# Reading a minibinder interface with RNA polymerase sigma-G factor

The starting design is a helical minibinder of 85 residues that sits against RNA polymerase sigma-G factor from Eubacteriales.

Target sequence, possibly a single domain: MTKSVILNELDVCIANKENDIKYANKLNRNSDRVRYLRVVKGYKQNEVAEMIGISARQVQRIEKKLKNI

Starting design: SKMKKMKTALKTAAFRIAVGAADAKENVTVEEILDELRDMAPDIVKKVDPGISEKDARKMGKIIYKETYDIMANLISDILEDRAQ

Computed backbone of the complex, before any changes:
Amino acid sequence: MTKSVILNELDVCIANKENDIKYANKLNRNSDRVRYLRVVKGYKQNEVAEMIGISARQVQRIEKKLKNI
Amino acid sequence: SKMKKMKTALKTAAFRIAVGAADAKENVTVEEILDELRDMAPDIVKKVDPGISEKDARKMGKIIYKETYDIMANLISDILEDRAQ
């Protein structure tokens, strides 16, 4: 992925929850979605659950797997 | 704050580069991606703050890179390792 493509995508994604939802849901794995929304963007666990359509318990389970593998 | 937005934008770039590299099965190291992010940091600063001077963008780029280095390194490493399995 080229530098200019990444920079253009950052313009769209800065400070916009709706764009964060769209990008996260394009990712292939819930582990990537949770990592992006929790670690990079800083959304709360319940917010992430709502954004990607899984339970808050599943978000918590995924985070535990990310830390312990 | 603009600094928080700049750090978030840099971490976003790190995440996207690592996922893109892993999905494309690119042979790239954590260090190579971090080097690219270091070089991009002034451009990211200018994207968040278009009125900033080139000199100040370079200074701020160094700061946000240094302050997010550990987070970026862990993100990139985790993403690449998850896909290697």

Binder helix 1 places F15 among target Y23, L27, D32, R35, Y36 and V40. Helix 2 lies along target I6, L7 and L10, while helix 3 runs past target R35 toward the loop at R29.

All structures and outcomes here come from computer prediction, and none from an experiment. Each design is made from, and compared with, the best one so far, called the template. Edits always name binder residues.

## Around target V39, L27 and D11

The first design carries I71Y, on helix 3, where isoleucine only grazes target V39. Predicted affinity holds about level, and the template stays. The tyrosine rests on V39 and hydrogen bonds to its backbone, so added contacts need not make a better design.

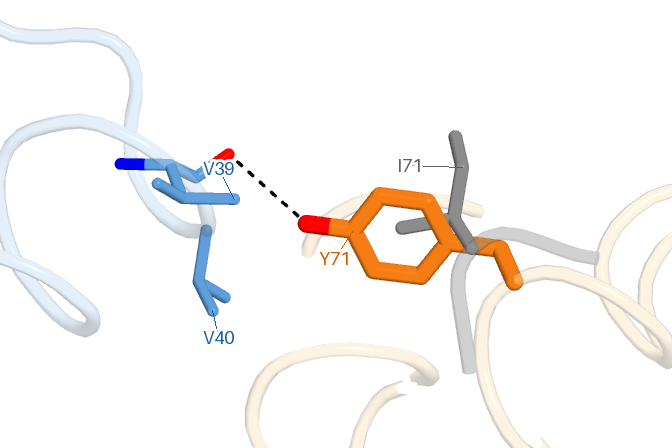
I71Y beside target V39 and V40, with the old side chain gray, the new one orange and target residues blue. Dashes in these pictures mark polar contacts in a single prediction; some don't hold up in repeat predictions, and the text doesn't count them.

K11G and V19A both trim helix 1. Binder K11 brushes target V39 and V40, and binder V19 leans on target L27. Predicted affinity decreases, so neither is kept. Glycine retains a faint contact with V40, and alanine just reaches target Y23. Lost hydrophobic packing or glycine's tendency to loosen a helix could be responsible.

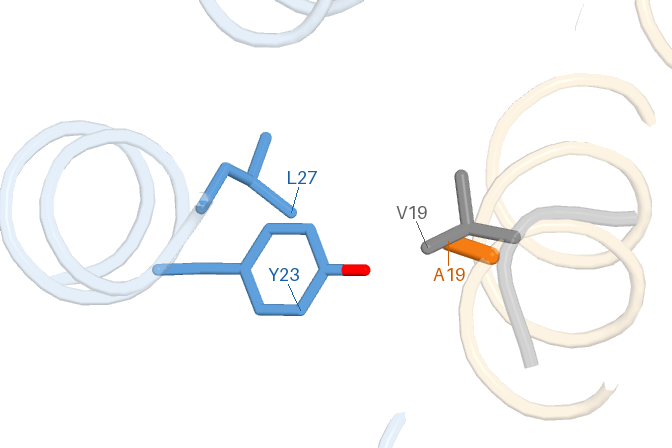
V19A near target Y23 and L27.

The next design pairs K47R with L75M. On helix 2, K47 lies against target L7 and forms a salt bridge with D11; on helix 3, L75 covers target R35, V39 and V40. Predicted affinity is essentially unchanged, as is the template. Arginine repeats the lysine's contacts, methionine keeps R35 and V40, and binder D78 gains a salt bridge to R35. Preserving charge and hydrophobicity probably explains the tolerance.

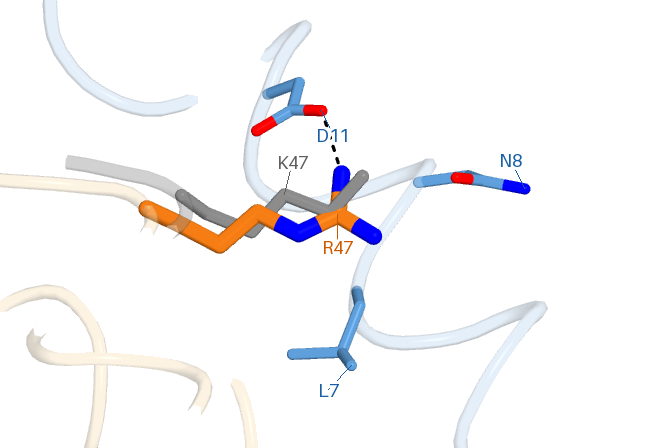
K47R with target L7, N8 and D11.

## Around target Y36 and D32

F15V and I17M alter helix 1, where the phenylalanine fills the pocket lined by target Y23, R35 and Y36, and the isoleucine meets target I6. Predicted affinity decreases sharply, and the pair is dropped. The binder cannot be placed reliably, so its new contacts are unknown. Valine may leave the pocket underfilled, though the edits are not separated.

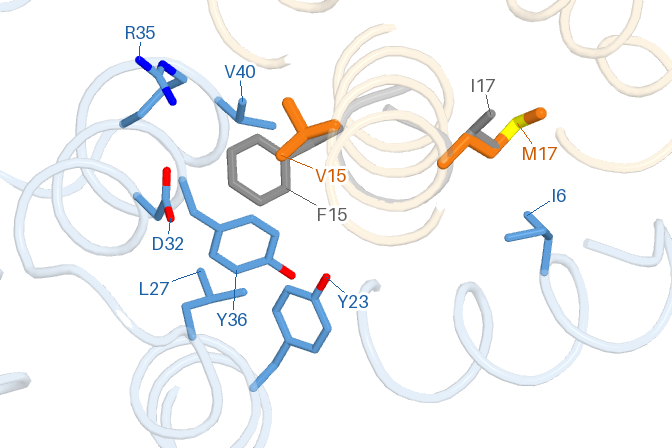
F15V and I17M with target I6, Y23, R35 and Y36.

T12S removes a methyl group from a helix 1 threonine that touches target L10 and Y36. Predicted affinity increases, and this design becomes the template. Serine gives up the L10 contact and hydrogen bonds to Y36. The smaller side chain may position its hydroxyl more easily beside the tyrosine.

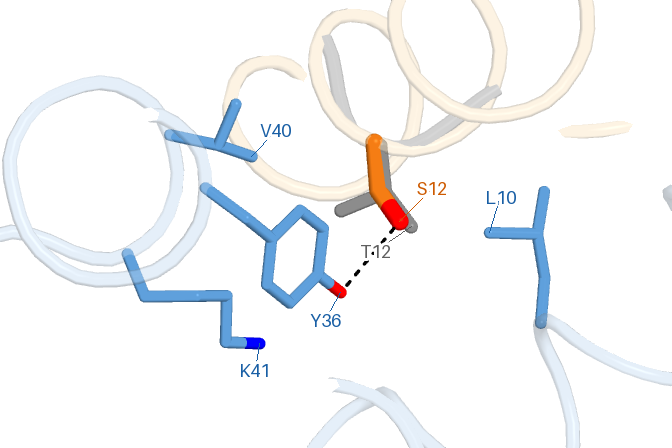
T12S among target L10, Y36, V40 and K41.

I71F and R83Y come together on helix 3. I71 has no consistent partner in this template, while R83 forms a salt bridge with target D32 but lies against the positive target R29. The result is an increase in predicted affinity, and both edits are carried forward. F71 contacts target V39, which binder L75 releases, and binder S12 settles against target Y36. Y83 lies on R29 and D32 and hydrogen bonds to D32. Relief of charge repulsion is a plausible cause, although this design cannot apportion credit.

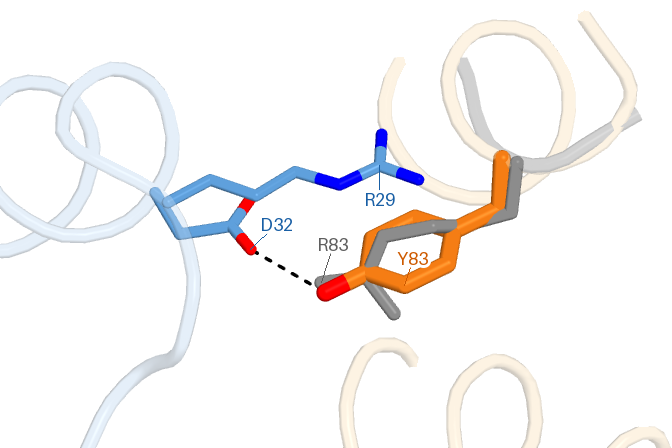
R83Y beside target R29 and D32.

T8W enlarges a helix 1 residue resting on target K41, while F15T replaces the ring in the pocket beside target Y36. Predicted affinity decreases steeply, and the template stands. No trustworthy bound arrangement emerges. Like valine, threonine is short and branched and probably cannot replace the ring, but the tryptophan may contribute too.

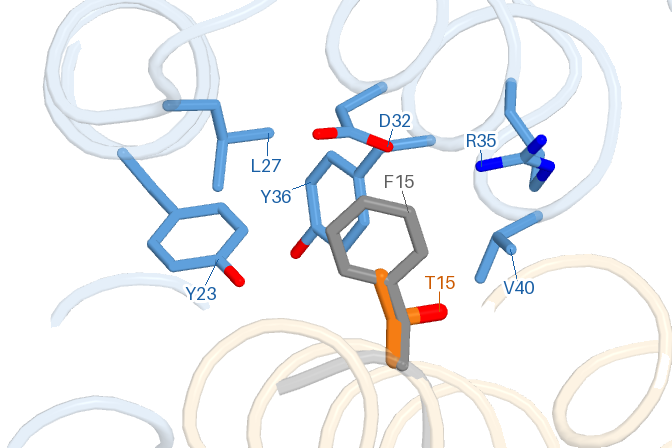
F15T among target Y23, L27, D32, R35, Y36 and V40.

In S12Y with Y83D, the old serine hydrogen bonds to target Y36 and the old tyrosine to target D32. A large decrease in predicted affinity follows, and both edits are discarded. The modelled complex is too uncertain to show contacts. Tyrosine could crowd position 12, and aspartate at 83 could repel D32.

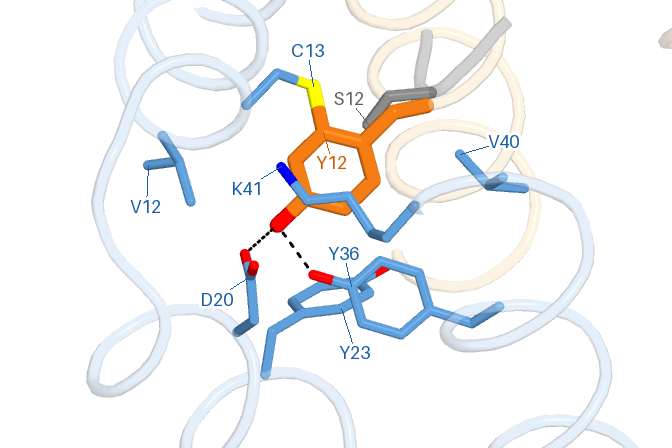
S12Y with target C13, Y23, Y36 and V40.

## Around target R35

F15L changes the pocket residue, and D82Q neutralizes a helix 3 side chain that forms a salt bridge with target R35. Predicted affinity decreases greatly, so the template is retained. Leucine reaches target R35 and Y36 but loses Y23, L27, D32 and V40. Glutamine hydrogen bonds to target S31 and R35, and binder S12 no longer packs against Y36. An emptier pocket and the missing charge pair may both matter.

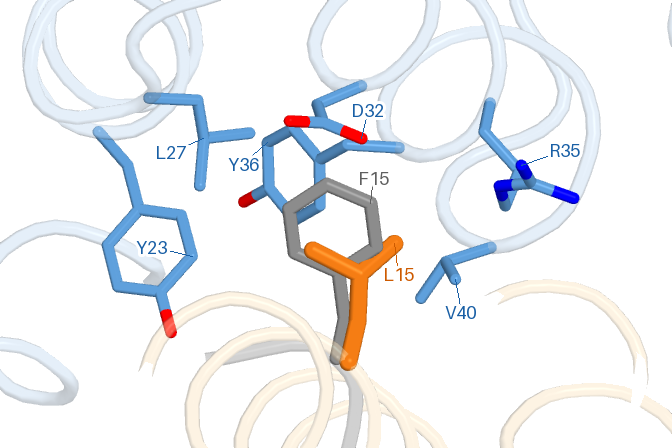
F15L with target Y23, L27, R35 and Y36.

L75H puts a polar ring where leucine lies against target R35 and V40. On its own, it decreases predicted affinity sharply and is rejected. Histidine hydrogen bonds to R35 and touches target V39, while binder F71 picks up V40 and binder D78 pairs with R35. These gains apparently cannot replace a nonpolar side chain against the valine and the arginine's hydrocarbon stem.

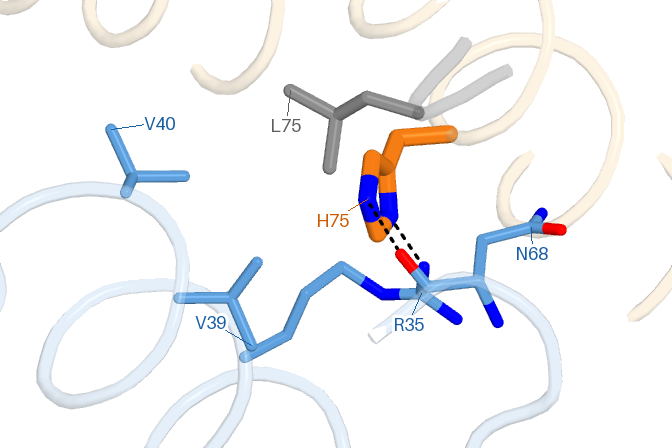
L75H near target R35, V39, V40 and N68.

L75T shortens the same leucine between target R35 and V40. Predicted affinity decreases, less severely than with histidine, and leucine stays. Threonine scarcely reaches R35. Binder F71 and D78 gain the same contacts as before, and binder D82 adds a backbone hydrogen bond with target R29. Since methionine is tolerated, the site seems to need both reach and hydrophobicity.

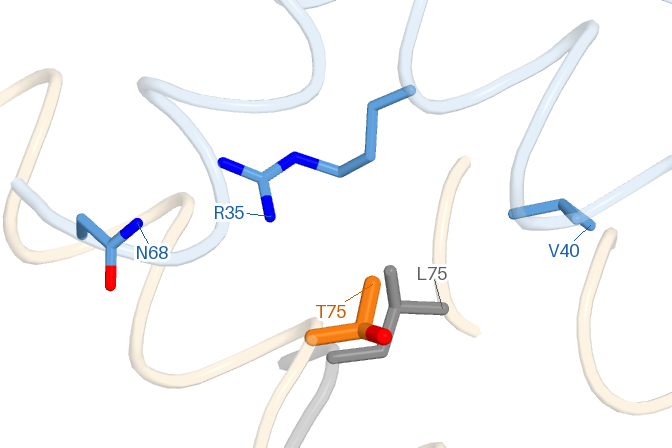
L75T near target R35, V40 and N68.

One helical turn along, I79Q replaces an isoleucine that also presses on target R35. The design shows decreased predicted affinity and is set aside. Glutamine hydrogen bonds to target D32 and R35, while binder Y83 loses its packing on D32. Polar groups must shed water to form such bonds, which may make them a poor exchange for nonpolar contact.

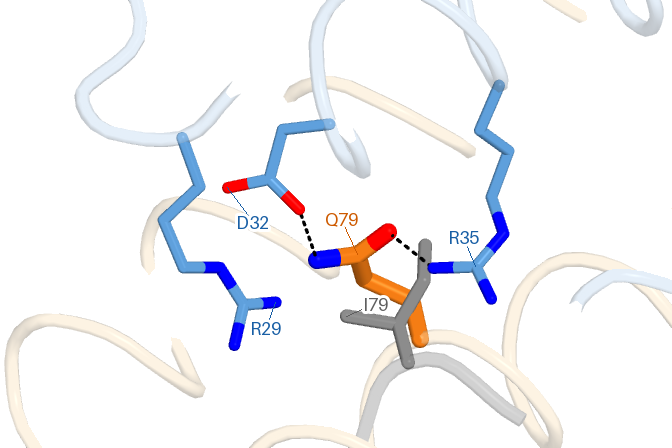
I79Q with target R29, D32 and R35.

## Along the target's N-terminal helix and neighbouring surfaces

T8W now accompanies E36Q. Binder T8 rests on target K41, and binder E36, on helix 2, skims target K3. Predicted affinity decreases, and neither edit is adopted. Tryptophan contacts target I14 instead of K41, glutamine lightly touches target M1, K3 and I6, and binder S12 loses its packing on target Y36. The bulky ring may shift helix 1, though its effect is not isolated.

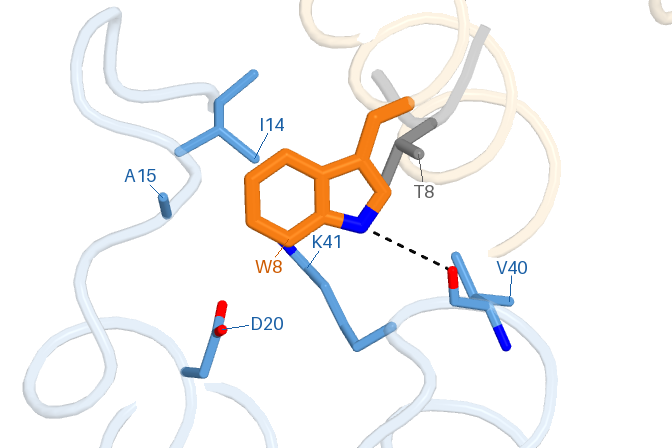
T8W among target I14, A15, D20, V40 and K41.

R16M and D23E both lie on helix 1. R16 forms a salt bridge with target E9, touches Y23 and hydrogen bonds to Y36; binder D23 hydrogen bonds to target N28. Together they increase predicted affinity, giving a new template. Methionine nestles against target E9, L10 and Y23. Glutamate keeps the N28 bond, despite approaching the like charge of target D32. Hydrophobic packing may outweigh the lost polar contacts, but either edit could supply the gain.

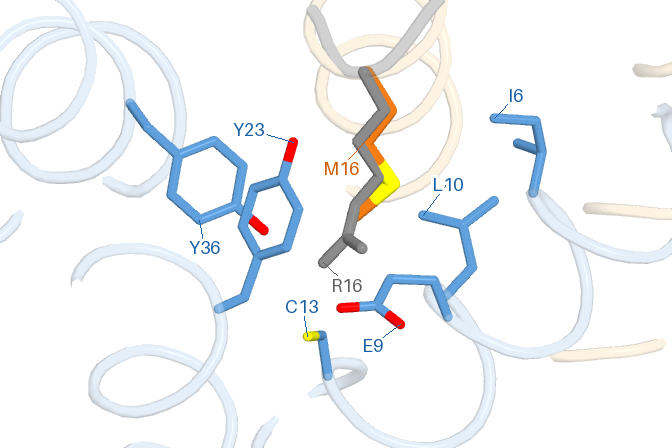
R16M with target E9, L10, Y23 and Y36.

A9L enlarges a helix 1 alanine that hardly reaches target L10 and I14, and F15L again replaces the ring beside target Y36. Here predicted affinity decreases, leaving the template in place. L9 makes fuller contact with L10 and I14, but L15 keeps only target R35 and Y36. Among other shifts, binder V19 meets target D32 and binder S12 loses its Y36 packing. The added contacts seem unable to compensate for a partly filled pocket.

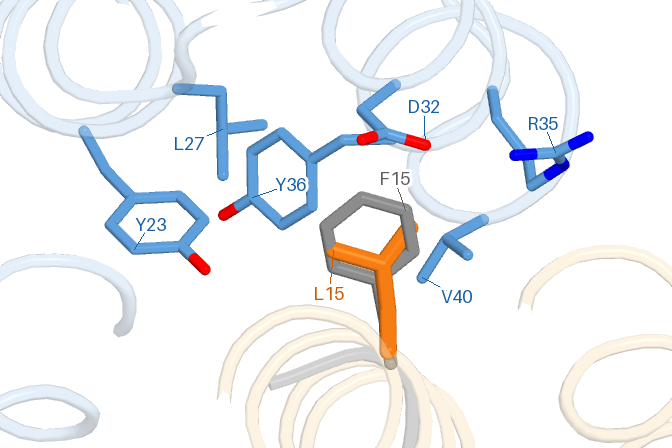
F15L among target Y23, L27, D32, R35, Y36 and V40.

## Facing target V39 and L10

F71P swaps the helix 3 ring lying on target V39 for proline. Predicted affinity stays about the same, and the template keeps F71. Proline makes no lasting target contact, and its usual strain on a helix brings no evident cost. This suggests that R83Y supplies most of the earlier joint gain.

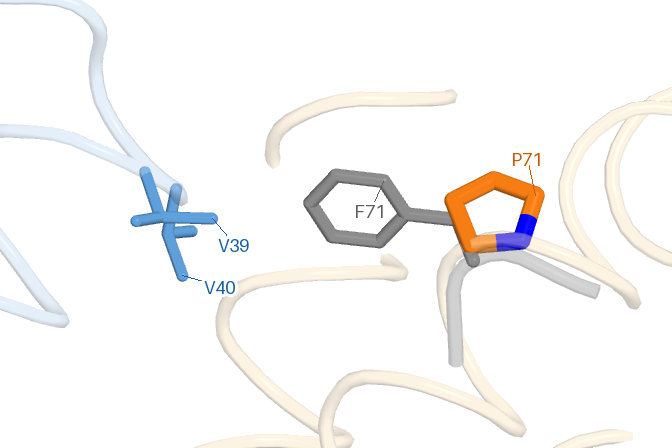
F71P beside target V39 and V40.

I44T changes a helix 2 contact with target L10, and E81H changes a helix 3 residue that grazes target I69. There is no appreciable change in predicted affinity, and the template remains. Threonine only brushes target L7 and L10, and histidine finds no steady partner. Other binder residues near L10, such as M16, may cushion the loss.

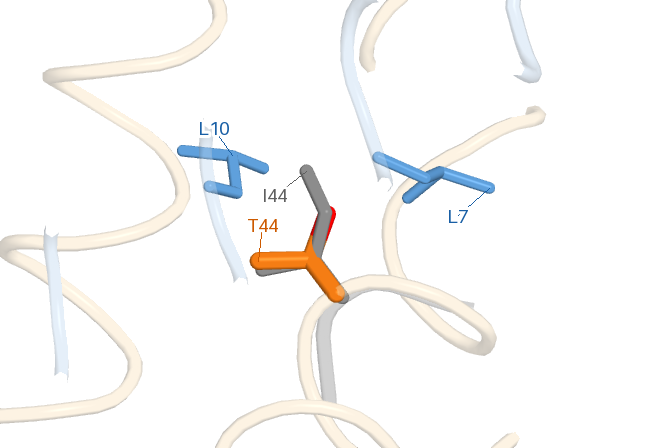
I44T with target L7 and L10.

S12R and I17R bring long, positive side chains to helix 1, where serine touches target Y36 and isoleucine touches target I6. Predicted affinity decreases by a wide margin, and both are dropped. R12 contacts target E9, L10, C13 and Y36, hydrogen bonding to Y36 and the E9 backbone, while R17 still meets I6. However, binder T8 loses target K41 and binder M16 loses L10. Crowding, or charge against a nonpolar surface, may be the cause.

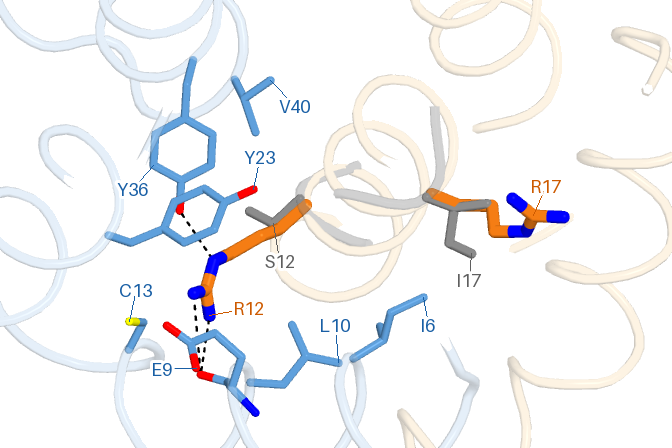
S12R and I17R with target I6, E9, L10, C13 and Y36.

## The whole interface

The best design overall carries T12S, R16M, D23E, I71F and R83Y. Its predicted affinity is far above that of the start, and its interface is modelled with confidence.

Final sequence: SKMKKMKTALKSAAFMIAVGAAEAKENVTVEEILDELRDMAPDIVKKVDPGISEKDARKMGKIIYKETYDFMANLISDILEDYAQ

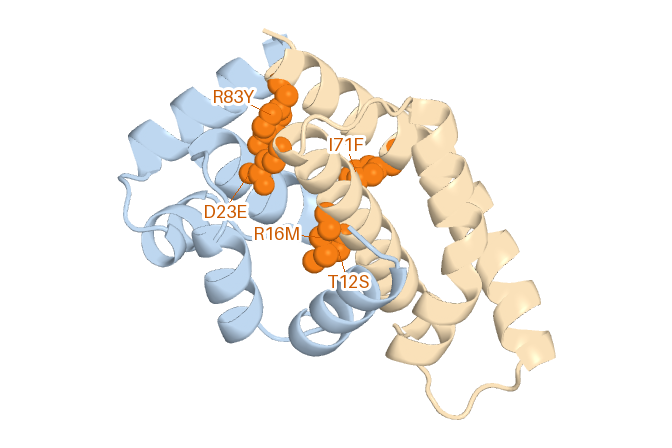
The final complex, with the target pale blue, the binder pale orange and side chains that differ from the start as orange spheres.

The predictions favor a binder with a large aromatic ring at position 15 and hydrophobic side chains at 75 and 79 against target R35. Every design replacing F15 fares worse, although each carries a second edit. Around this core, they favor a small serine at 12 and, on the evidence of paired edits, methionine at 16, glutamate at 23 and an uncharged tyrosine at 83. Binder D82 keeps its salt bridge to target R35, while positions 44, 71 and 81 appear tolerant.

The predictions argue against shrinking residue 15, placing polar groups at 75 or 79, and probably adding bulk at 8 or 12. On this target, new hydrogen bonds do not appear to repay the loss of nonpolar packing at the core.